# Fitting a minibinder to nitrate reductase

A tryptophan, set in a helix just beyond two consecutive prolines, was the landmark of this site on nitrate reductase from Pseudomonadota. A 94-residue minibinder was mutated against it, each trial starting from the running best and being compared with it. All structures and outcomes here came from a predictive model, and nothing was measured.

Target sequence: MLKTTSRNAGKIEAVRQIKDWTRERFGLDDEVPVMVAEVACGLPGCPPIETIVTFWTAPETRHAFKAFKPATDVTVDDLPPSWMKNAIISDRDDLSCC

Starting binder: GLEVRIKDGKDKDGNILLKFIIIDKENGKPLFSIQVNIRKLLSDGSYKSEGFPADKVLKKAEKLAEKIEKKGAISAKDFEKEMKKFVEEIKKLQ

The two are predicted to dock like this:
């Protein structure tokens, strides 16, 4: 890591906030892993930064959704409805851009 | 306005998967994507149901997409409302 934590506070806080929203929206215990990552995209016509949210309700049960904006721009309205929790699945193509 | 694209597929057990991609029609850039397992979307995990005819499920998904596109912009509440209607429609296909 090349930056001090204080200078990255905005992104770190945004990531923490998205994790908190995700746990609250889907009723996730503290033991459920939640990952929030920004994925860079260099393809023409695609947003340059995408945010993917992933959580595991069991070792082999991965859920994911994607917002096409930086983590600092993500709001609670970008999260899927709570009742869709079990239906949201990781896309095999999640690592590919738009 | 909005454009909604739908990609269908199947998981390893043969369950229908739908990926919805919402696109800003003016610049062609995506805004949001979500992929759902149709069997899991219809159940709370308490019982099994028979498989669905994929062509009929896709037709209902296309109607959902058309409703979203007509709004030109969609709130999270509007998306949830339309998705709930979609779920009720495909429950009738069982």
């Amino acid at each position: 890591m090349l930056k001090t934590t204080s200078r990255n506070a905005g992104k770190i806080e945004a990531v923490r906030q998205i994790k908190d929203w995700t746990r609250e929206r889907f009723g996730l215990d503290d033991e459920v892993p939640v990952m929030v990552a920004e994925v860079a995209c260099g393809l023409p016509g695609c947003p340059p930064i995408e945010t993917i949210v992933t959580f595991w309700t069991a070792p082999e049960t991965r859920h994911a959704f994607k917002a096409f904006k930086p983590a600092t721009d993500v709001t609670v309205d970008d999260l899927p409805p709570s009742w869709m929790k079990n239906a949201i699945i990781s896309d095999r193509d999640d690592l590919s851009c738009c | 306005g909005l454009e909604v694209r739908i990609k269908d597929g199947k998981d390893k057990d043969g369950n229908i998967l739908l990926k919805f991609i919402i696109i800003d029609k003016e610049n062609g850039k995506p805004l949001f994507s979500i992929q759902v397992n149709i069997r899991k979307l219809l159940s709370d995990g308490s019982y099994k149901s028979e498989g669905f005819p994929a062509d009929k499920v896709l037709k209902k998904a296309e109607k959902l997409a058309e409703k979203i596109e007509k709004k030109g912009a969609i709130s999270a509440k509007d998306f949830e409302k339309e998705m709930k209607k979609f779920v009720e429609e495909i429950k009738k296909l069982q």

At the start, the binder's third strand and the preceding loop made backbone hydrogen bonds with target Lys66, Phe68, Ala87 and Ile89. Its first helix lay against target Met84, Asn86 and Ala87, while its third covered target Pro81 and the tryptophan, Trp83. Every mutation below was made in the binder.

## Trial 1

Pro30Lys + Leu31Ile, in the loop before the third strand, left predicted binding about the same and was not kept. Proline had rested against target Pro47, Phe68 and Cys98; lysine gave up Pro47 but hydrogen-bonded to the Cys98 backbone. Isoleucine preserved leucine's bond to target Phe68, which used only main-chain atoms.

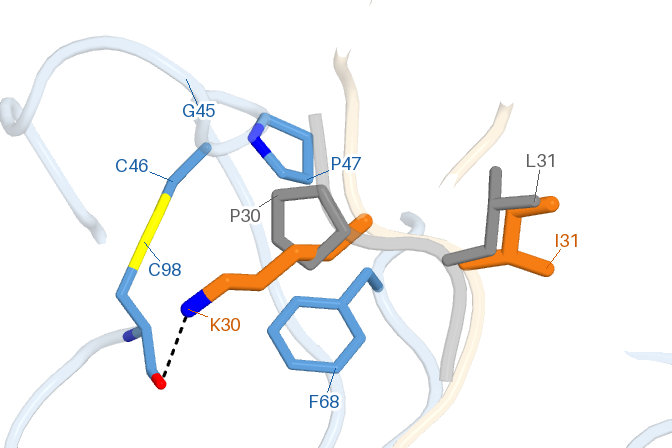
Pro30Lys + Leu31Ile, with old side chains in gray, new ones in orange, and target residues including Pro47, Phe68 and Cys98 in blue. Dashes in these pictures mark polar contacts in a single prediction; the text goes by what most predictions agree on, which may be fewer bonds.

## Trial 2

Val36Phe, in the third strand, ranked worse and was discarded. Valine had sat against target Ala87, but the model could not place the phenylalanine variant reliably. The ring may have been too bulky, although there were no dependable contacts to confirm this.

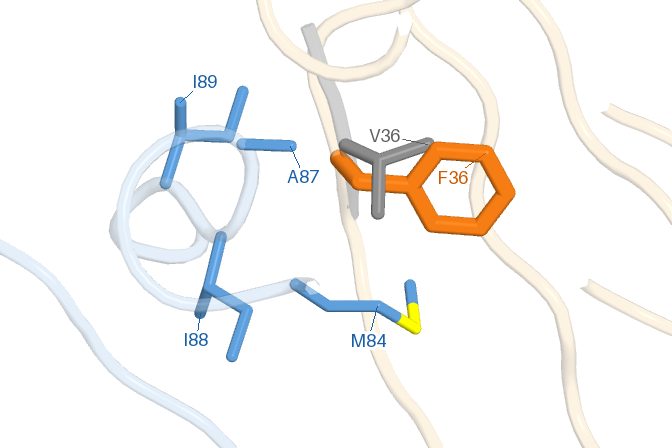
Val36Phe with target Met84, Ala87, Ile88 and Ile89.

## Trial 3

Phe32Met + Glu80Tyr was predicted to boost binding and became the running best. In the third helix, Glu80 had touched target Pro81 and hydrogen-bonded to Trp83. Tyrosine instead spread across target Leu79, Pro80, Pro81 and Met84 and bonded to the Asp78 backbone. An aromatic ring plausibly suited this nonpolar patch better than a carboxylate.

Position 32, in the third strand, only grazed the target before and after, but its contribution could not be separated. The binder also shifted, losing contacts that included its Leu31 backbone bond to target Phe68.

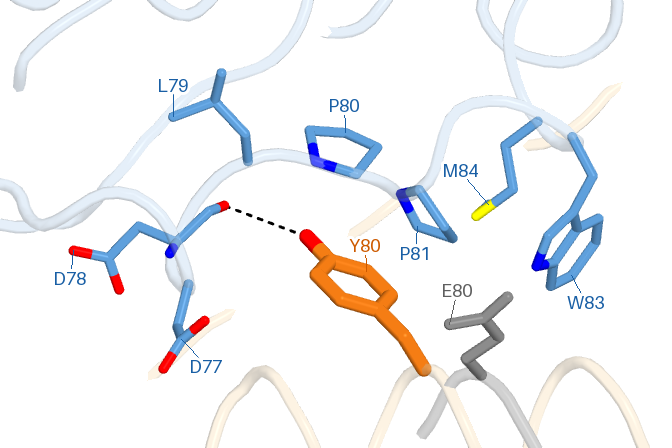
Glu80Tyr with target Asp78, Leu79, Pro80, Pro81, Trp83 and Met84.

## Trial 4

With Lys40Arg + Lys77Glu, predicted binding was essentially unchanged, and the running best stood. In the first helix, arginine met target Asn86 and Ile89 just as lysine had. In the third, glutamate gave up a faint contact with target Asp77. A new salt bridge from binder Lys12 to target Asp91 may have been offset by packing lost elsewhere.

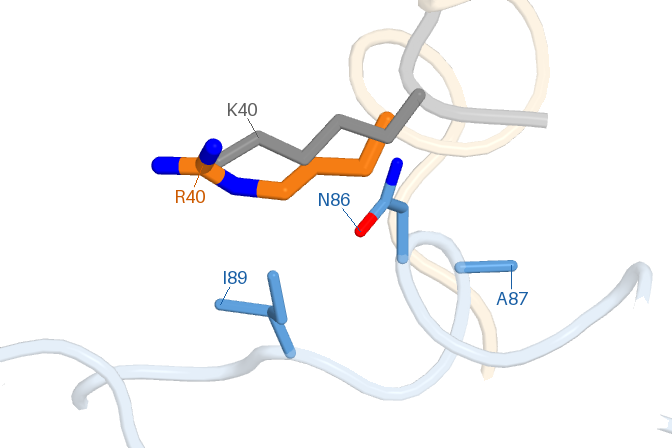
Lys40Arg beside target Asn86, Ala87 and Ile89.

## Trial 5

Gly9Arg + Pro30Lys + Asn37Asp ranked better and was carried forward. In the first strand, where glycine had made no lasting contact, arginine formed a salt bridge with Asp91 in the target's acidic tail. Lys30 traded proline's contact with target Pro47 for hydrogen bonds to the Gly45 and Cys98 backbones. Asp37, in the third strand, kept the backbone bond to target Ala87 and added contact with Ile89.

Binder Gln35 also regained its backbone bond to target Ile89. Charge pairing and fuller backbone bonding may both have helped, but no mutation could be credited alone.

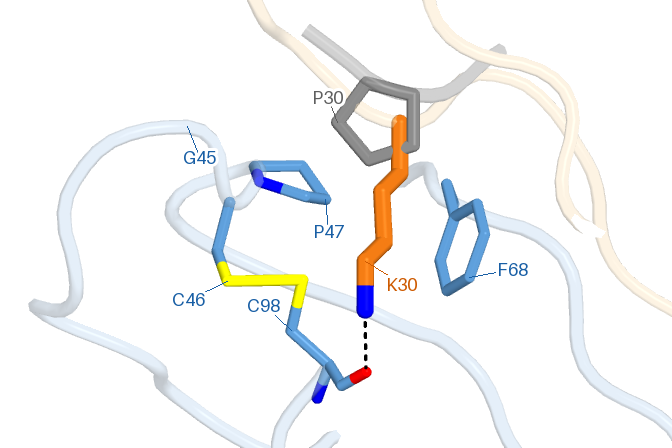
Pro30Lys with target Gly45, Cys46, Pro47, Phe68 and Cys98.

## Trial 6

Met83Leu, in the third helix, made no appreciable difference to the ranking and was set aside. Methionine had leaned on target Trp83, whereas the shorter, branched leucine only brushed target Trp83 and Met84. The position apparently tolerated a looser hydrophobic fit.

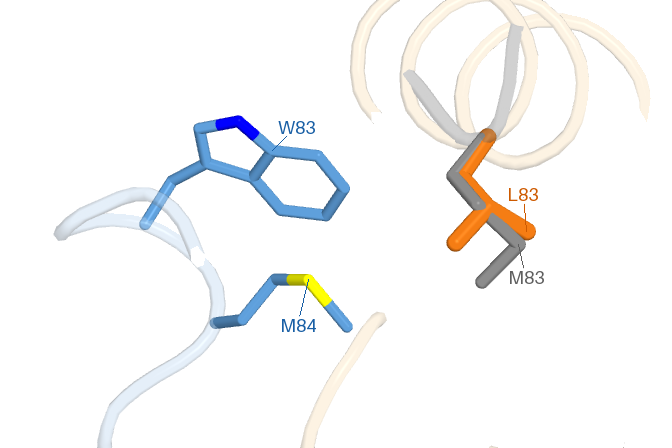
Binder Met83Leu next to target Trp83 and Met84.

## Trial 7

Arg9Tyr + Ala76His was predicted to diminish binding and was dropped. Tyrosine exchanged the salt bridge to target Asp91 for contact with Arg92. In the third helix, histidine pressed against target Asp78, which alanine had scarcely reached. Either the lost charge or the added bulk could have been responsible.

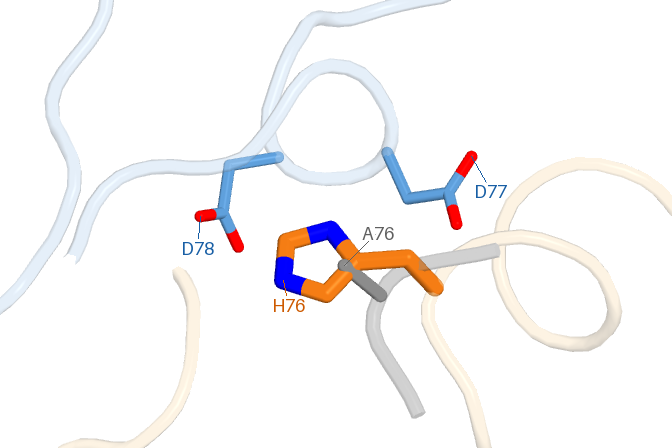
Ala76His beside target Asp77 and Asp78.

## Trial 8

Arg9Ala + Lys19Arg + Lys40Arg ranked about level with the running best, which stayed in place. Alanine lost the salt bridge to target Asp91, while Arg19, in the second strand, maintained lysine's bridge to target Asp94. Arg40 added target Ile89 to its neighbours Asn86 and Ala87. The Arg9 bridge thus seemed dispensable, at least alongside these arginines, so its loss need not have explained trial 7.

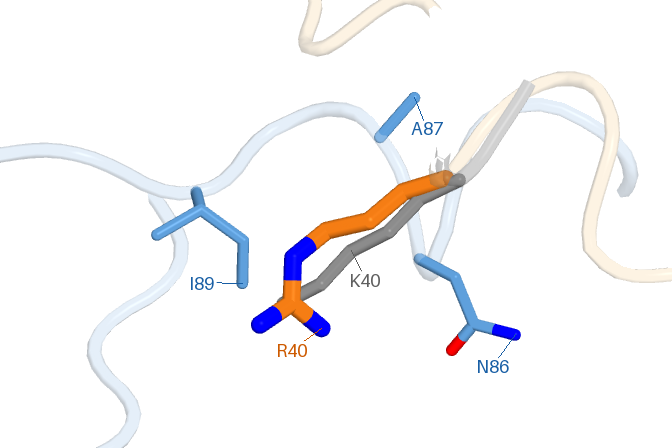
Lys40Arg with target Asn86, Ala87 and Ile89.

## Trial 9

Lys30Trp made the design more likely to bind, by the model, and was adopted. Lysine had engaged target Gly45, Phe68 and Cys98, yet tryptophan made no consistent target contact, so its own contacts did not explain the gain.

Other binder residues took up those partners: Arg5 bonded to the target's Gly45 backbone, Lys19 bonded to its Cys98 backbone, and Ile21 settled against its Phe68 ring. The benefit was probably indirect, with the altered loop letting the first two strands engage more fully.

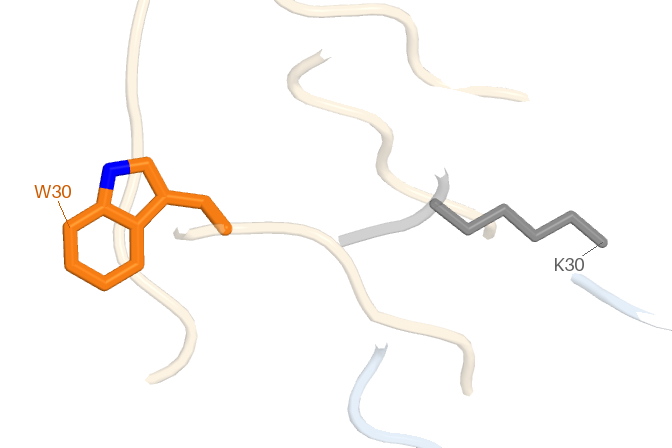
Lys30Trp, with the old binder overlaid on the new pose and no target residue near enough to draw.

## Trial 10

Predicted binding was reduced by Gly28His + Asp37Lys, and the pair was rejected. Histidine skimmed target Gly45 from a loop position that had lacked steady contact. Lys37 retained the backbone bond to target Ala87 and also touched Ile89.

Elsewhere, binder Trp30 moved onto target Cys98, Arg5 lost target Gly45, and Ile21 lost target Phe68 and Cys98. This rearrangement may have outweighed the local additions.

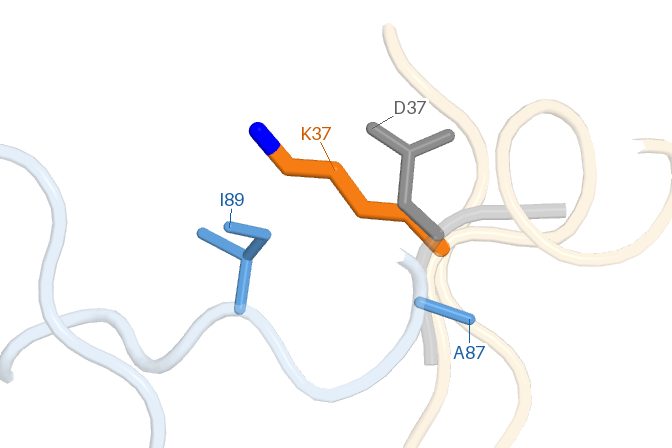
Asp37Lys beside target Ala87 and Ile89.

## Trial 11

Gly28Arg + Asp37Ile + Lys84Tyr ranked worse and was not retained. Arg28 made only glancing contact with target Gly45. Ile37 kept the backbone bond while adding packing against target Ala87 and Ile89, and Tyr84, in the third helix, lay on target Trp83 as lysine had. Binder Arg5 and Ile21 again lost their partners as Trp30 engaged the target, a likelier explanation than any local contact.

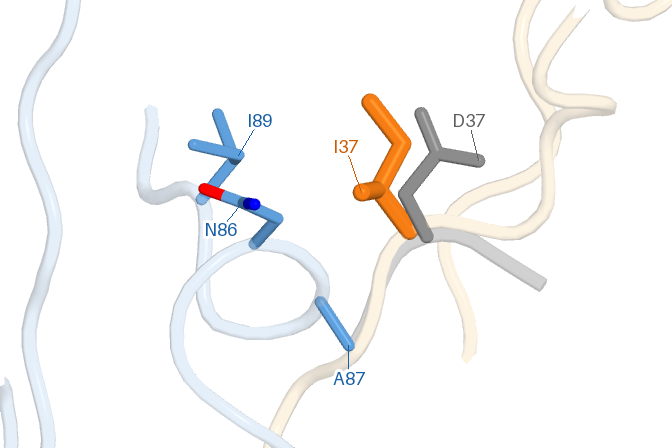
Asp37Ile with target Asn86, Ala87 and Ile89.

## Trial 12

Leu17Glu + Ile21Ser was predicted to destabilize the complex, so the running best remained. These second-strand positions had covered target Ile89 and target Phe68 and Cys98, respectively, and neither replacement held a steady contact. A charged side chain and a small polar one were probably poor substitutes against such nonpolar surfaces. Relief of the close approach between binder Lys19 and target Lys66, both positive, evidently did not compensate.

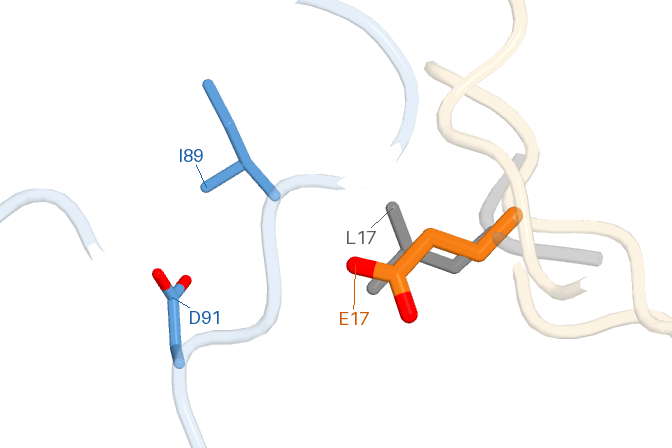
Leu17Glu with target Ile89 and Asp91.

## Trial 13

Met32Trp left the design less likely to bind, by the model, and was discarded. Methionine had lightly touched target Lys66 and Phe68, and tryptophan added only a similar brush with Ala67. Meanwhile, binder Arg5 and Ile21 lost their contacts. The large ring may have disturbed the neighbouring strands while offering little packing in return.

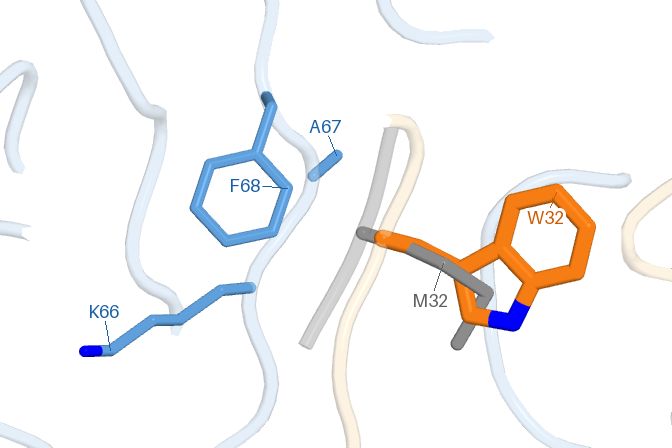
Met32Trp near target Lys66, Ala67 and Phe68.

## Trial 14

Val36Leu + Tyr80Asp ranked far worse and was rejected. Leucine rested against target Met84, Ala87 and Ile88, where valine had made only marginal contact with the target. Aspartate kept target Pro81 and hydrogen-bonded to Trp83, but surrendered tyrosine's hold on Pro80 and Met84. Putting a short, charged group on that nonpolar patch was a plausible cause, though leucine and the lost contacts of binder Arg5 and Ile21 could also have contributed.

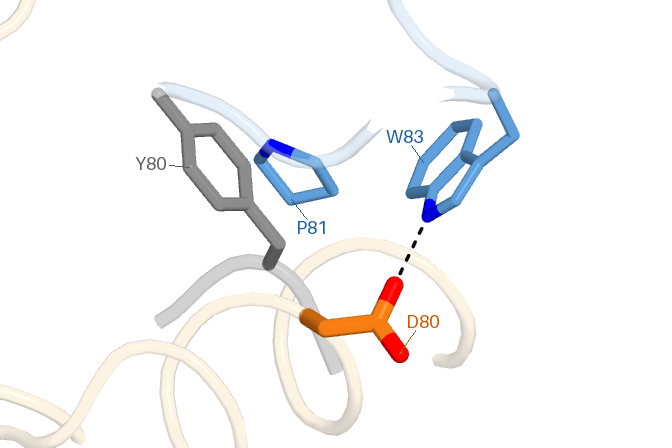
Tyr80Asp near target Pro81 and Trp83, with the old binder overlaid on the new pose.

## Trial 15

Arg5Met + Ile21Lys + Leu41Val was predicted to diminish binding sharply and was dropped. Methionine lost the first strand's hydrogen bond to target Gly45. Lys21 replaced packing against target Phe68 and Cys98 with a bond to the Cys98 backbone. In the first helix, the shorter Val41 still reached target Ala87 but no longer Trp83. Losses across separate parts of the interface may have added up.

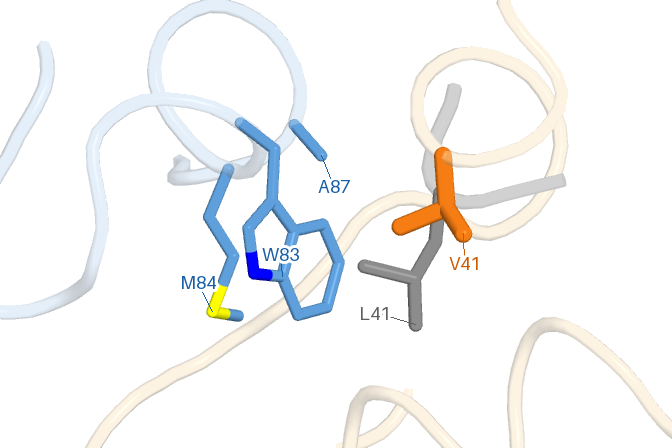
Leu41Val with target Trp83, Met84 and Ala87.

## Trial 16

Ser33Pro, in the third strand, greatly reduced predicted binding and was not kept. Serine had hydrogen-bonded to the backbones of target Lys66 and Cys98 and touched Lys66 and Phe68; proline retained only the Phe68 contact. Binder Leu31 also lost its backbone bond to target Phe68. Proline lacks an amide hydrogen and restricts backbone geometry, so it most likely disrupted the strand pairing between the proteins.

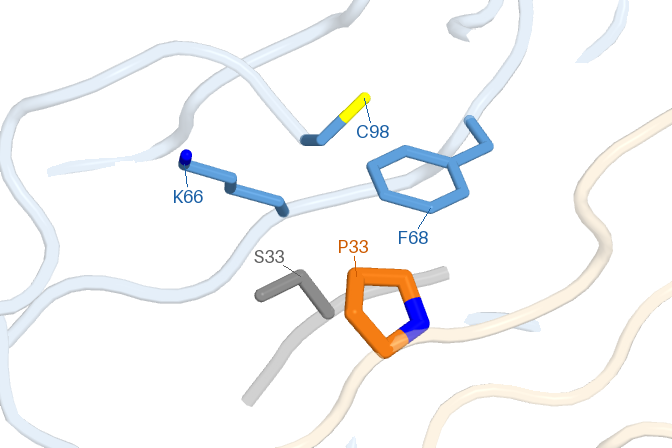
Ser33Pro with target Lys66, Phe68 and Cys98.

## Trial 17

Arg5Ser + Tyr80Asp was predicted to destabilize the complex severely and was discarded. Serine lost arginine's bond to target Gly45, and aspartate again exchanged packing on target Pro80 and Met84 for a hydrogen bond to Trp83. Together with trials 3 and 14, this suggested a preference for tyrosine over an acidic residue at binder position 80, although that position was never mutated alone.

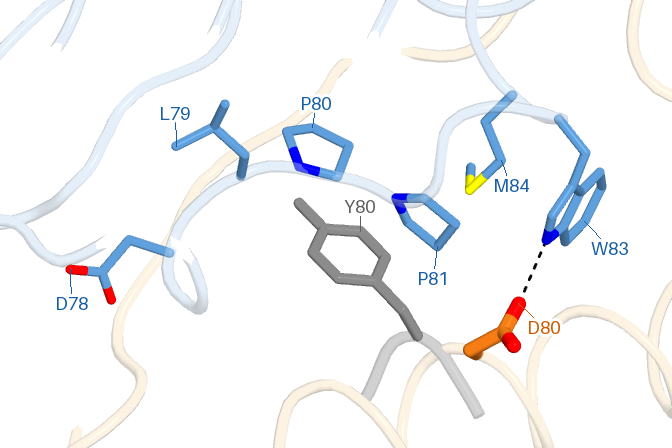
Tyr80Asp with target Asp78, Leu79, Pro80, Pro81, Trp83 and Met84.

## The resulting design

The overall best emerged from trial 9 and ranked far better than the start. It carried Gly9Arg + Pro30Trp + Phe32Met + Asn37Asp + Glu80Tyr, and its interface was predicted with confidence.

Final binder: GLEVRIKDRKDKDGNILLKFIIIDKENGKWLMSIQVDIRKLLSDGSYKSEGFPADKVLKKAEKLAEKIEKKGAISAKDFYKEMKKFVEEIKKLQ

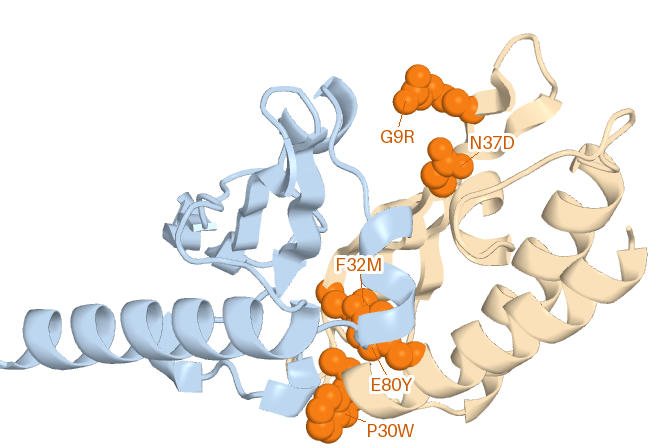
The whole final complex, with the target in pale blue, the binder in pale orange, and side chains that differ from the start as orange spheres.

## What this target wants from a binder

The predictions favored an intact run of backbone hydrogen bonds, from binder positions 31, 33, 35 and 37 to target Phe68, Lys66, Ile89 and Ala87, respectively. Hydrophobic side chains flanked it: Leu17 on target Ile89, Ile21 on target Phe68 and Cys98, and Ile34 on target Phe65, Pro80 and Ile88. They also favored an aromatic Tyr80 over the target's paired prolines and Met84, with binder Leu41, Lys84 and Val87 around target Trp83.

Binder Arg9 and Lys19 complemented the target's acidic tail, though Arg9 appeared replaceable in one combination. Tryptophan was preferred to lysine at binder position 30, seemingly because it helped Arg5 and Ile21 reach the target.

The clearest thing to avoid, by the model, was proline at binder position 33. Phenylalanine at 36 and tryptophan at 32 were also disfavored individually. Evidence from combined mutations argued against acidic residues at 80, polar residues at 17 and 21, and replacing Arg5 or Asp37. Added contacts tended to bring no predicted benefit when Arg5 and Ile21 lost theirs.